A tryptophan on a helix marked this site on an ester cyclase from Actinomycetes. With a nearby phenylalanine and leucine it formed a hydrophobic patch, bordered by polar and acidic side chains.

The target sequence was: MHQELRDFYRLYLEMVNSHEFARIGEFFHDTIDFNGTSLTRDDMAAWMRGNIAAVPDLWLTADEPIVEGSRLAVRIIISGTPQQEWLGLAPNGATVTFSETAFYEVEEGRFRSIRNLMDMDSLRAQLLA

The starting binder was this antibody Fv: VH: EVQLLESGGRLVQPGGSLTLSCAASGFYYLILYDSWLRQAPGKGLEWVSGIKVSSGTTYYAASVKGRFTISRDNSKNTLYLQMNSLTADDTAVYYCAKTLLFLPGNYALVYWGQGTLVTVSS VL: DIQMTQSPSTLSASVGDRVNITCRASQSISNKLAWYQQKPGKAPKFLMYKASILQTGVPSRFSGSGSGTEFTLTISSLQPDDFATYYCQHTGSPLATFGQGTKVEIK

This is the structural model for those sequences.
Amino acid sequence: MHQELRDFYRLYLEMVNSHEFARIGEFFHDTIDFNGTSLTRDDMAAWMRGNIAAVPDLWLTADEPIVEGSRLAVRIIISGTPQQEWLGLAPNGATVTFSETAFYEVEEGRFRSIRNLMDMDSLRAQLLA
Amino acid sequence: EVQLLESGGRLVQPGGSLTLSCAASGFYYLILYDSWLRQAPGKGLEWVSGIKVSSGTTYYAASVKGRFTISRDNSKNTLYLQMNSLTADDTAVYYCAKTLLFLPGNYALVYWGQGTLVTVSS
Amino acid sequence: DIQMTQSPSTLSASVGDRVNITCRASQSISNKLAWYQQKPGKAPKFLMYKASILQTGVPSRFSGSGSGTEFTLTISSLQPDDFATYYCQHTGSPLATFGQGTKVEIK
Repeated sequence: MHQELRDFYRLYLEMVNSHEFARIGEFFHDTIDFNGTSLTRDDMAAWMRGNIAAVPDLWLTADEPIVEGSRLAVRIIISGTPQQEWLGLAPNGATVTFSETAFYEVEEGRFRSIRNLMDMDSLRAQLLA
Repeated sequence: EVQLLESGGRLVQPGGSLTLSCAASGFYYLILYDSWLRQAPGKGLEWVSGIKVSSGTTYYAASVKGRFTISRDNSKNTLYLQMNSLTADDTAVYYCAKTLLFLPGNYALVYWGQGTLVTVSS
Repeated sequence: DIQMTQSPSTLSASVGDRVNITCRASQSISNKLAWYQQKPGKAPKFLMYKASILQTGVPSRFSGSGSGTEFTLTISSLQPDDFATYYCQHTGSPLATFGQGTKVEIK
């Protein structure tokens, strides 16, 4: 049970890190609740493609997910070197590293909801230096 | 939970000036675009002005261009509208509204404030 | 500039009726359309975007359809809470353009 969700999350991050966003339907329902807003999985794929366009070397690693039933809590470490405006911030040539905390609900083998928060203060400090 | 609160609406005389503000509280996951809209009594919604949060690029409706100035204080997460040379046609409830960064190319107004009334009358 | 035209301006209906509200764009906007509900004395409430993607908490009796220049908001069985004014918006530009509104009144 819990190992299946950990394997699911590992495969999800592999898809994200390999930029295989055409595979988004393997991990997301047609629509999901993203931080209280209903978005389509195509919106999620477009968001991911935009991040790679801005940060071609973007890389995500995660601590082992905390699993309870169909829910996951994950600490994610994000690294990359922005080449253009990203997340509202101008690049400065630095490679940045910062964290994201995310909570997921998985329903019938796909994400149903996501609640996340990025450490934008850390990102901003690295790009303003 | 995101909450938006407009303030500064009051009675002013024609030709007068007024500054509106919109304070935001709660979790603010990446806002792309801030807008001011207005609604005259008994009338529909009219977009007034907008500002892109990252670049500071501003946009104005023709009816207010040259008279109104939109700005943000990013450290306070507060949106402003400076209104000058006011006329009776500017009488309305003014709303702030926000779009989300993760909706690329889509300016749907996801979050709305409660509104503040501006009355321009002698 | 893209102009949005709603019809009808006012619609009288009874609880339980199926209601259709039409929004027409002066040129193609693909699916870049949002719908809002506004009750008297209240701020507009965001209902859906991309013509048909319903927001969390919006009752399933609400649906949207259309693309290009013609769009429809449907309420399949009108409830007392649905008597309000509905607005469409072209969302493809930072310069928001709204329809003039459709007021749904009790018959």

Every structure and effect on binding here came from a structure prediction model, and is presumably a fair guess but was never measured. HC and LC mark the binder's heavy and light chains, each numbered sequentially, and unmarked residues belong to the target. Each mutant was made from the incumbent, the best design so far, and compared with it.

HC L30Q + HC L101Q left the modelled interaction about level, and the starting design stayed. Both leucines had lain against W47 and L87, and HC L30 also against M120. HC Q30 kept only L87, HC Q101 grazed F34, and HC S54 lost its hydrogen bond to E85. The contacts did not explain why these losses were tolerated.

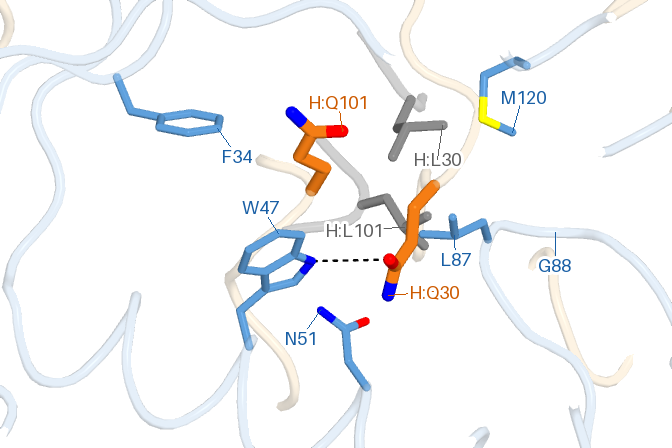
HC L30Q + HC L101Q near W47 and L87, with old side chains gray, new ones orange and target residues blue. In every panel, a dashed line is a polar contact in that particular model; the text follows the consensus of the predictions, so the two can differ.

HC Y29K + LC Y49N came out behind in the prediction. HC Y29 had rested on F34 and N116, while the framework residue LC Y49 had touched L39 and hydrogen-bonded to D43 and the T40 backbone. The mutant could not be placed reliably, leaving its contacts unknown.

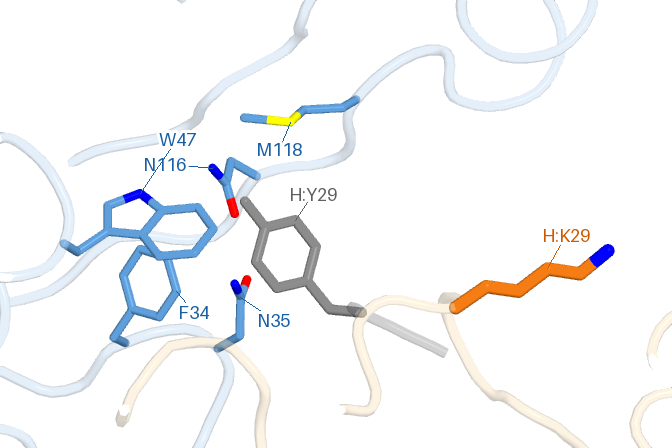
HC Y29K near F34 and N116, laid onto the earlier design's pose.

With HC Y29L + HC F102I, the modelled interaction got stronger, and this mutant became the incumbent. HC L29 met N35 instead of F34 and N116, and LC Q55 gained a hydrogen bond to the G36 backbone. HC I102 kept the phenylalanine's contacts with F34, L39 and W47, suggesting that this greasy patch needed no aromatic partner.

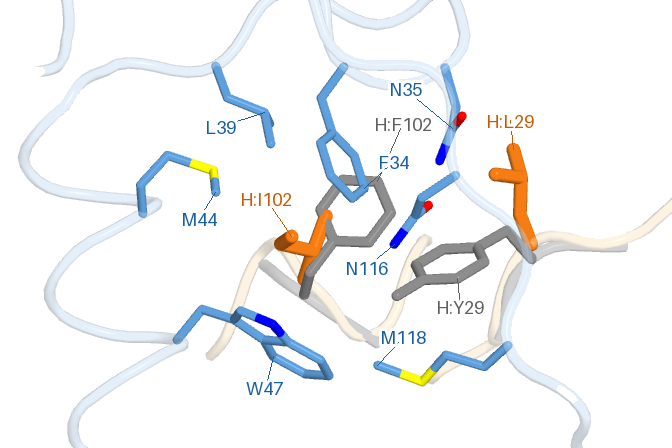
HC Y29L + HC F102I among F34, N35, L39 and W47.

HC S54R + LC Y49M fell far behind in the prediction, with no dependable pose. The serine had hydrogen-bonded to E85 and sat against G88, where arginine may have been too bulky. Methionine lacked the tyrosine's hydroxyl for bonding to D43, so either change could have been responsible.

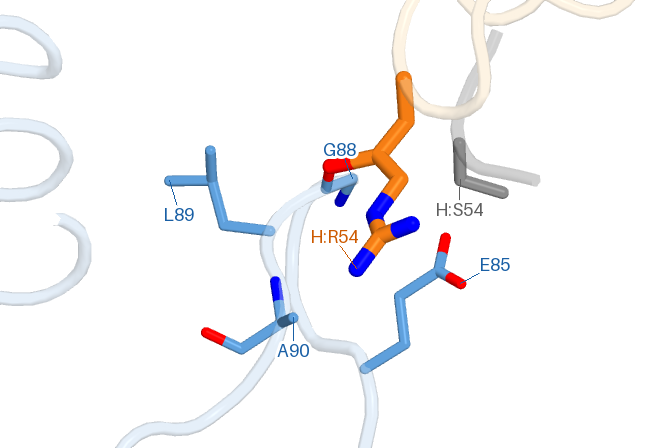
HC S54R beside E85 and G88.

HC L30D + HC V110Y weakened the modelled interaction. HC D30 left L87, stayed against M120 and hydrogen-bonded to the M118 backbone, while HC Y110 settled on T37, which valine had only brushed. These gains were perhaps outweighed by losses elsewhere: HC L101 left W47, and hydrogen bonds to E85 and the S38 backbone disappeared.

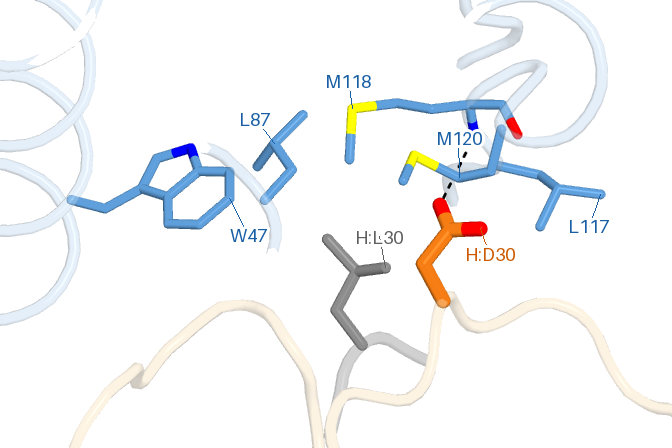
HC L30D near L87, M118 and M120.

The single change LC T56N came out ahead in the prediction and was kept. Threonine had touched D33 and hydrogen-bonded to S38, whereas asparagine bonded to D33 itself. Its longer reach and amide donor plausibly suited the carboxylate, even though LC Y49 and LC Q55 each lost a bond to the target backbone.

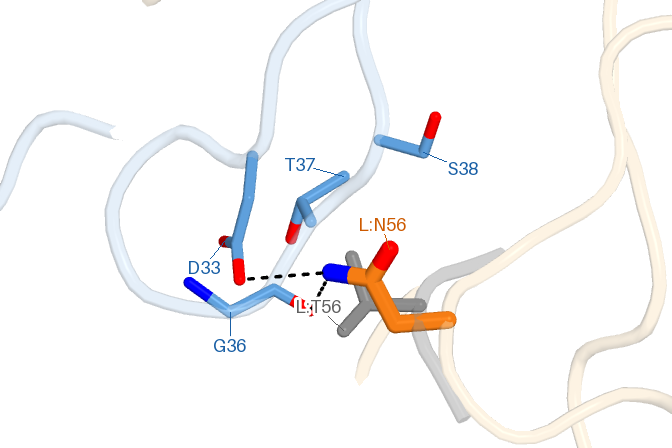
LC T56N beside D33 and S38.

For HC F27Y + LC Y49D, the modelled interaction got weaker. HC Y27 engaged N35, N116 and L117, where phenylalanine had held no steady contact. However, LC D49 gave up L39, T40 and D43, and LC K50 lost its hydrogen bond to T40. A short acid was probably a poor match for the acidic D43.

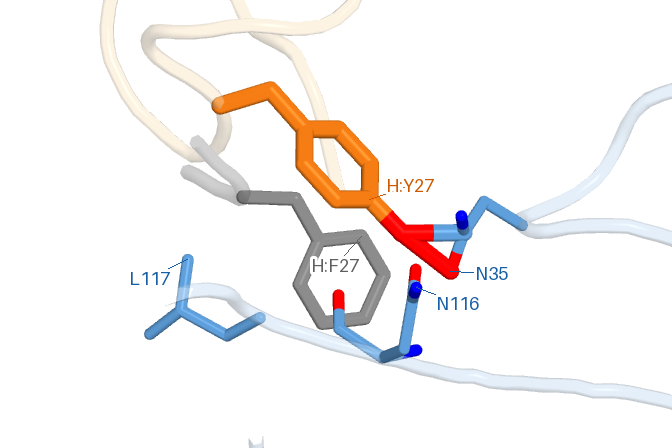
HC F27Y near N35, N116 and L117, with the old binder laid onto the new pose.

LC N56K drew roughly even in the prediction and was not adopted. Lysine replaced the hydrogen bond to D33 with a salt bridge and bonded to S38 through its backbone. Its approach to the positive R115, and a lost bond between LC L54 and S38, may have cancelled the benefit.

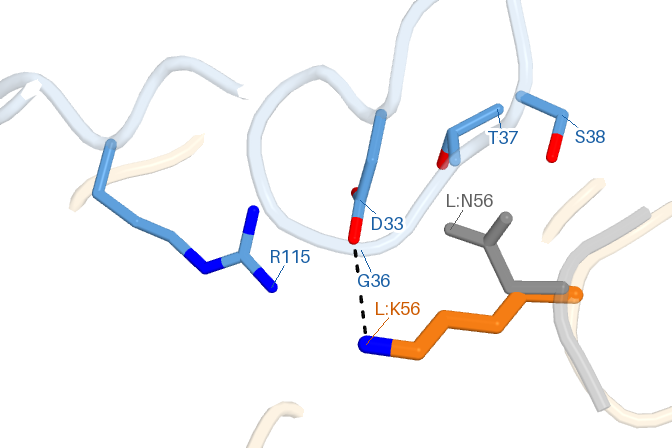
LC N56K near D33, S38 and R115.

HC P104T + LC I53Y strengthened the modelled interaction, and both changes were carried forward. HC T104 brushed A46 and W47, where proline had made no lasting contact. LC Y53 retained the isoleucine's contact with T40 and extended to T31. Broader coverage was a likely reason, though the credit could not be divided.

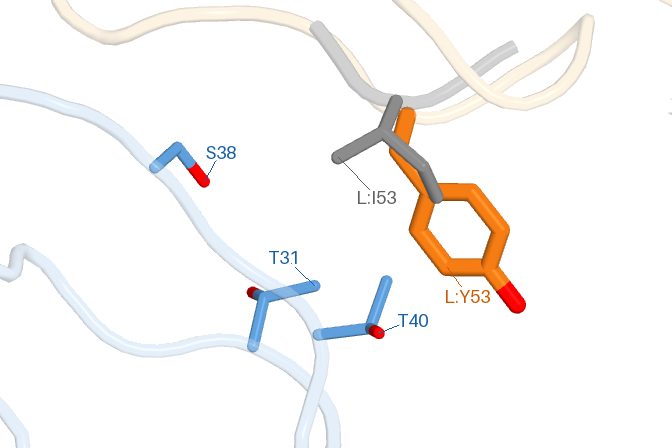
LC I53Y beside T31 and T40.

The prediction put HC T104S + LC N56T behind the incumbent. Serine lost the light touch on A46 and W47. LC T56 still hydrogen-bonded to D33, but lacked the asparagine's packing there and its bond to the G36 backbone, suggesting that fit mattered beyond the D33 bond alone.

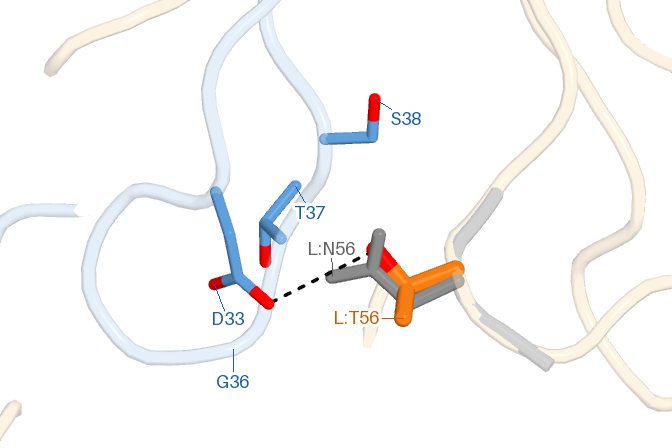
LC N56T near D33 and G36.

LC K32L made little difference to the modelled interaction and was set aside. Neither side chain held a contact with the target, although LC N56 stopped packing against D33.

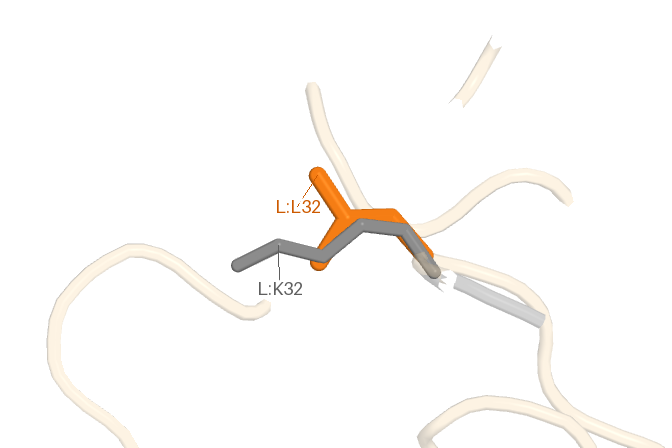
LC K32L, with no target residue close enough to draw.

HC L32K + HC S54G came out ahead in the prediction and became the incumbent. HC position 32 had no steady target contact before or after. Glycine gave up the hydrogen bond to E85, only skimming that residue and G88, and HC L103 loosened from L39. The contacts did not account for the gain.

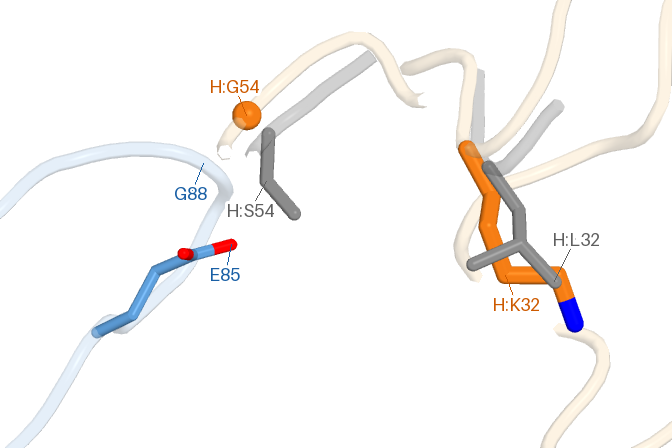
HC L32K + HC S54G, shown with E85 and G88.

Under HC L30K + HC L101F, the modelled interaction got much weaker. HC K30 kept M120 and added M118, and HC F101 met W47 and L87 just as leucine had. Lost contacts were thus no explanation, but a charge among methionines or an ill-fitting ring might have been.

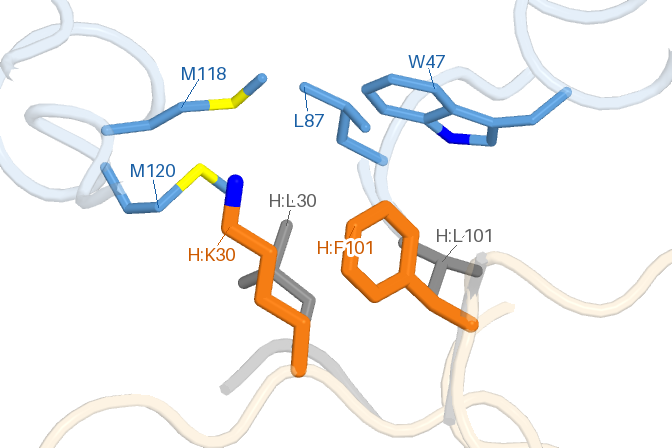
HC L30K + HC L101F among W47, L87, M118 and M120.

HC L30V + HC G54K landed far behind in the prediction. The shorter valine lost M120, while lysine lay against E85 without forming a salt bridge. Lost hydrophobic contact and added bulk beside the target loop were both possible causes.

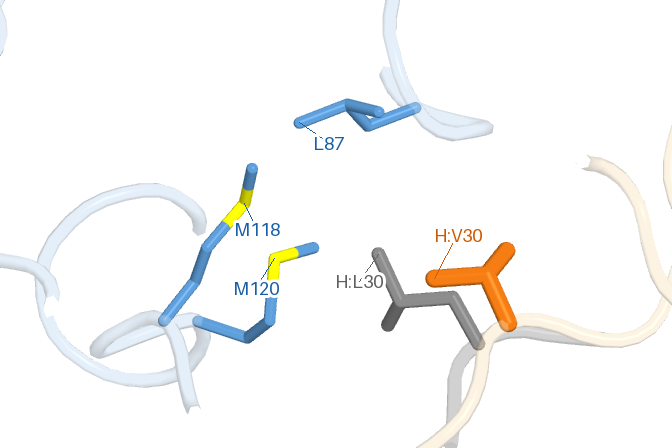
HC L30V near L87, M118 and M120.

HC G54Y + LC Y53W made the modelled interaction much weaker. HC Y54 reached L89, M120 and R124, and LC W53 added L39 and the S38 backbone to the tyrosine's partners. Meanwhile HC L30 shifted from M120 to M118, and LC Y49 lost its T40 backbone bond and D43 packing. The larger rings seemed to gain contacts by disturbing established ones.

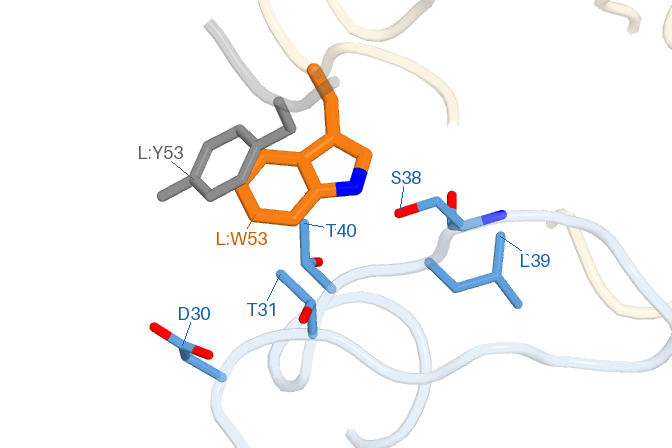
LC Y53W near T31, S38, L39 and T40.

HC L101G + LC Q55G trailed far behind in the prediction. HC G101 lost L87 and scarcely reached W47, while LC G55 lost the glutamine's packing and hydrogen bond at S38. The glycines removed contact surface and may also have loosened both loops.

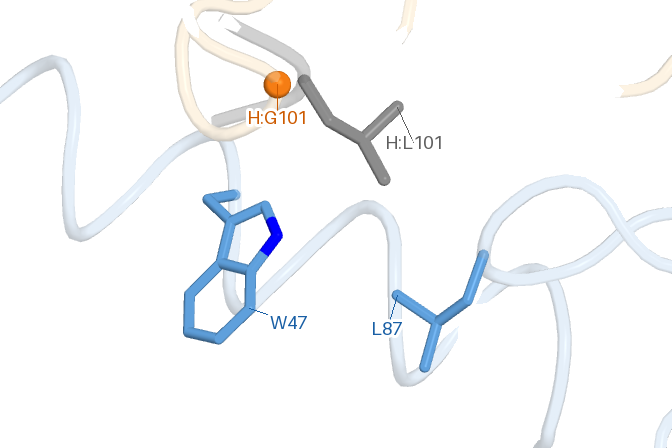
HC L101G beside W47 and L87.

With HC L103I + LC Y49G, the modelled interaction became far weaker. Isoleucine sat more closely on L39 than leucine had, but glycine lost all the tyrosine's contacts with L39, T40 and D43. LC K50 again lost its bond to T40, suggesting that the ring had helped position its neighbour.

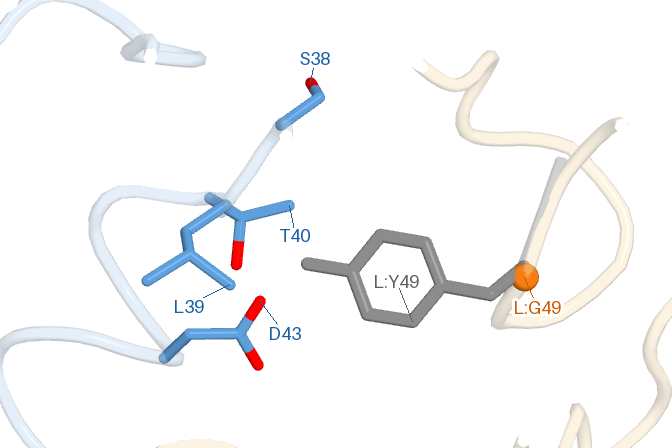
LC Y49G near L39, T40 and D43.

The best design overall carried HC Y29L + HC L32K + HC S54G + HC F102I + HC P104T + LC I53Y + LC T56N. It came out far ahead of the start in the prediction, with a confidently modelled interface.

Its sequence was: VH: EVQLLESGGRLVQPGGSLTLSCAASGFYLLIKYDSWLRQAPGKGLEWVSGIKVGSGTTYYAASVKGRFTISRDNSKNTLYLQMNSLTADDTAVYYCAKTLLILTGNYALVYWGQGTLVTVSS VL: DIQMTQSPSTLSASVGDRVNITCRASQSISNKLAWYQQKPGKAPKFLMYKASYLQNGVPSRFSGSGSGTEFTLTISSLQPDDFATYYCQHTGSPLATFGQGTKVEIK

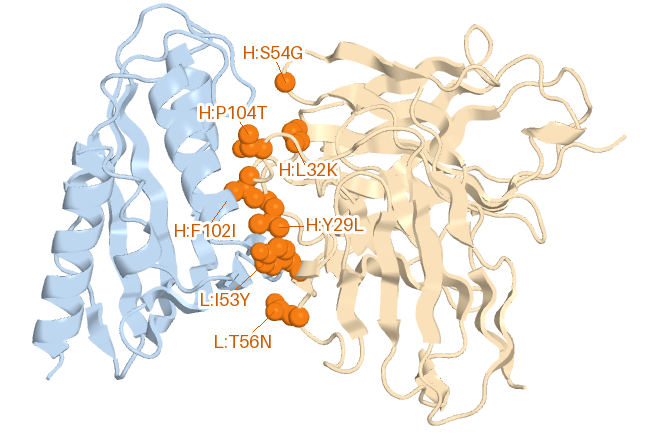
The final complex, with the target pale blue, the binder pale orange and side chains that differ from the start as orange spheres.

On the hydrophobic side of this target, the predictions favored medium-sized aliphatic side chains: HC I102 against F34, L39, M44 and W47, HC L101 against W47 and L87, and HC L30 against M120. Those two leucines tolerated a joint change to glutamine, but every other mutant altering either fell behind. At the margins, the favored design placed HC L29 on N35, HC T104 on A46 and LC Y53 across T31 and T40.

On the polar side, the predictions favored hydrogen-bond donors: LC Y49 and LC K50 toward T40 and D43, LC Q55 toward the S38 backbone, and LC N56 toward D33, where lysine served about as well and threonine less well. They argued against replacing LC Y49, putting a large side chain at HC position 54, or stripping contact residues down to glycine, although each of those warnings rested on paired changes.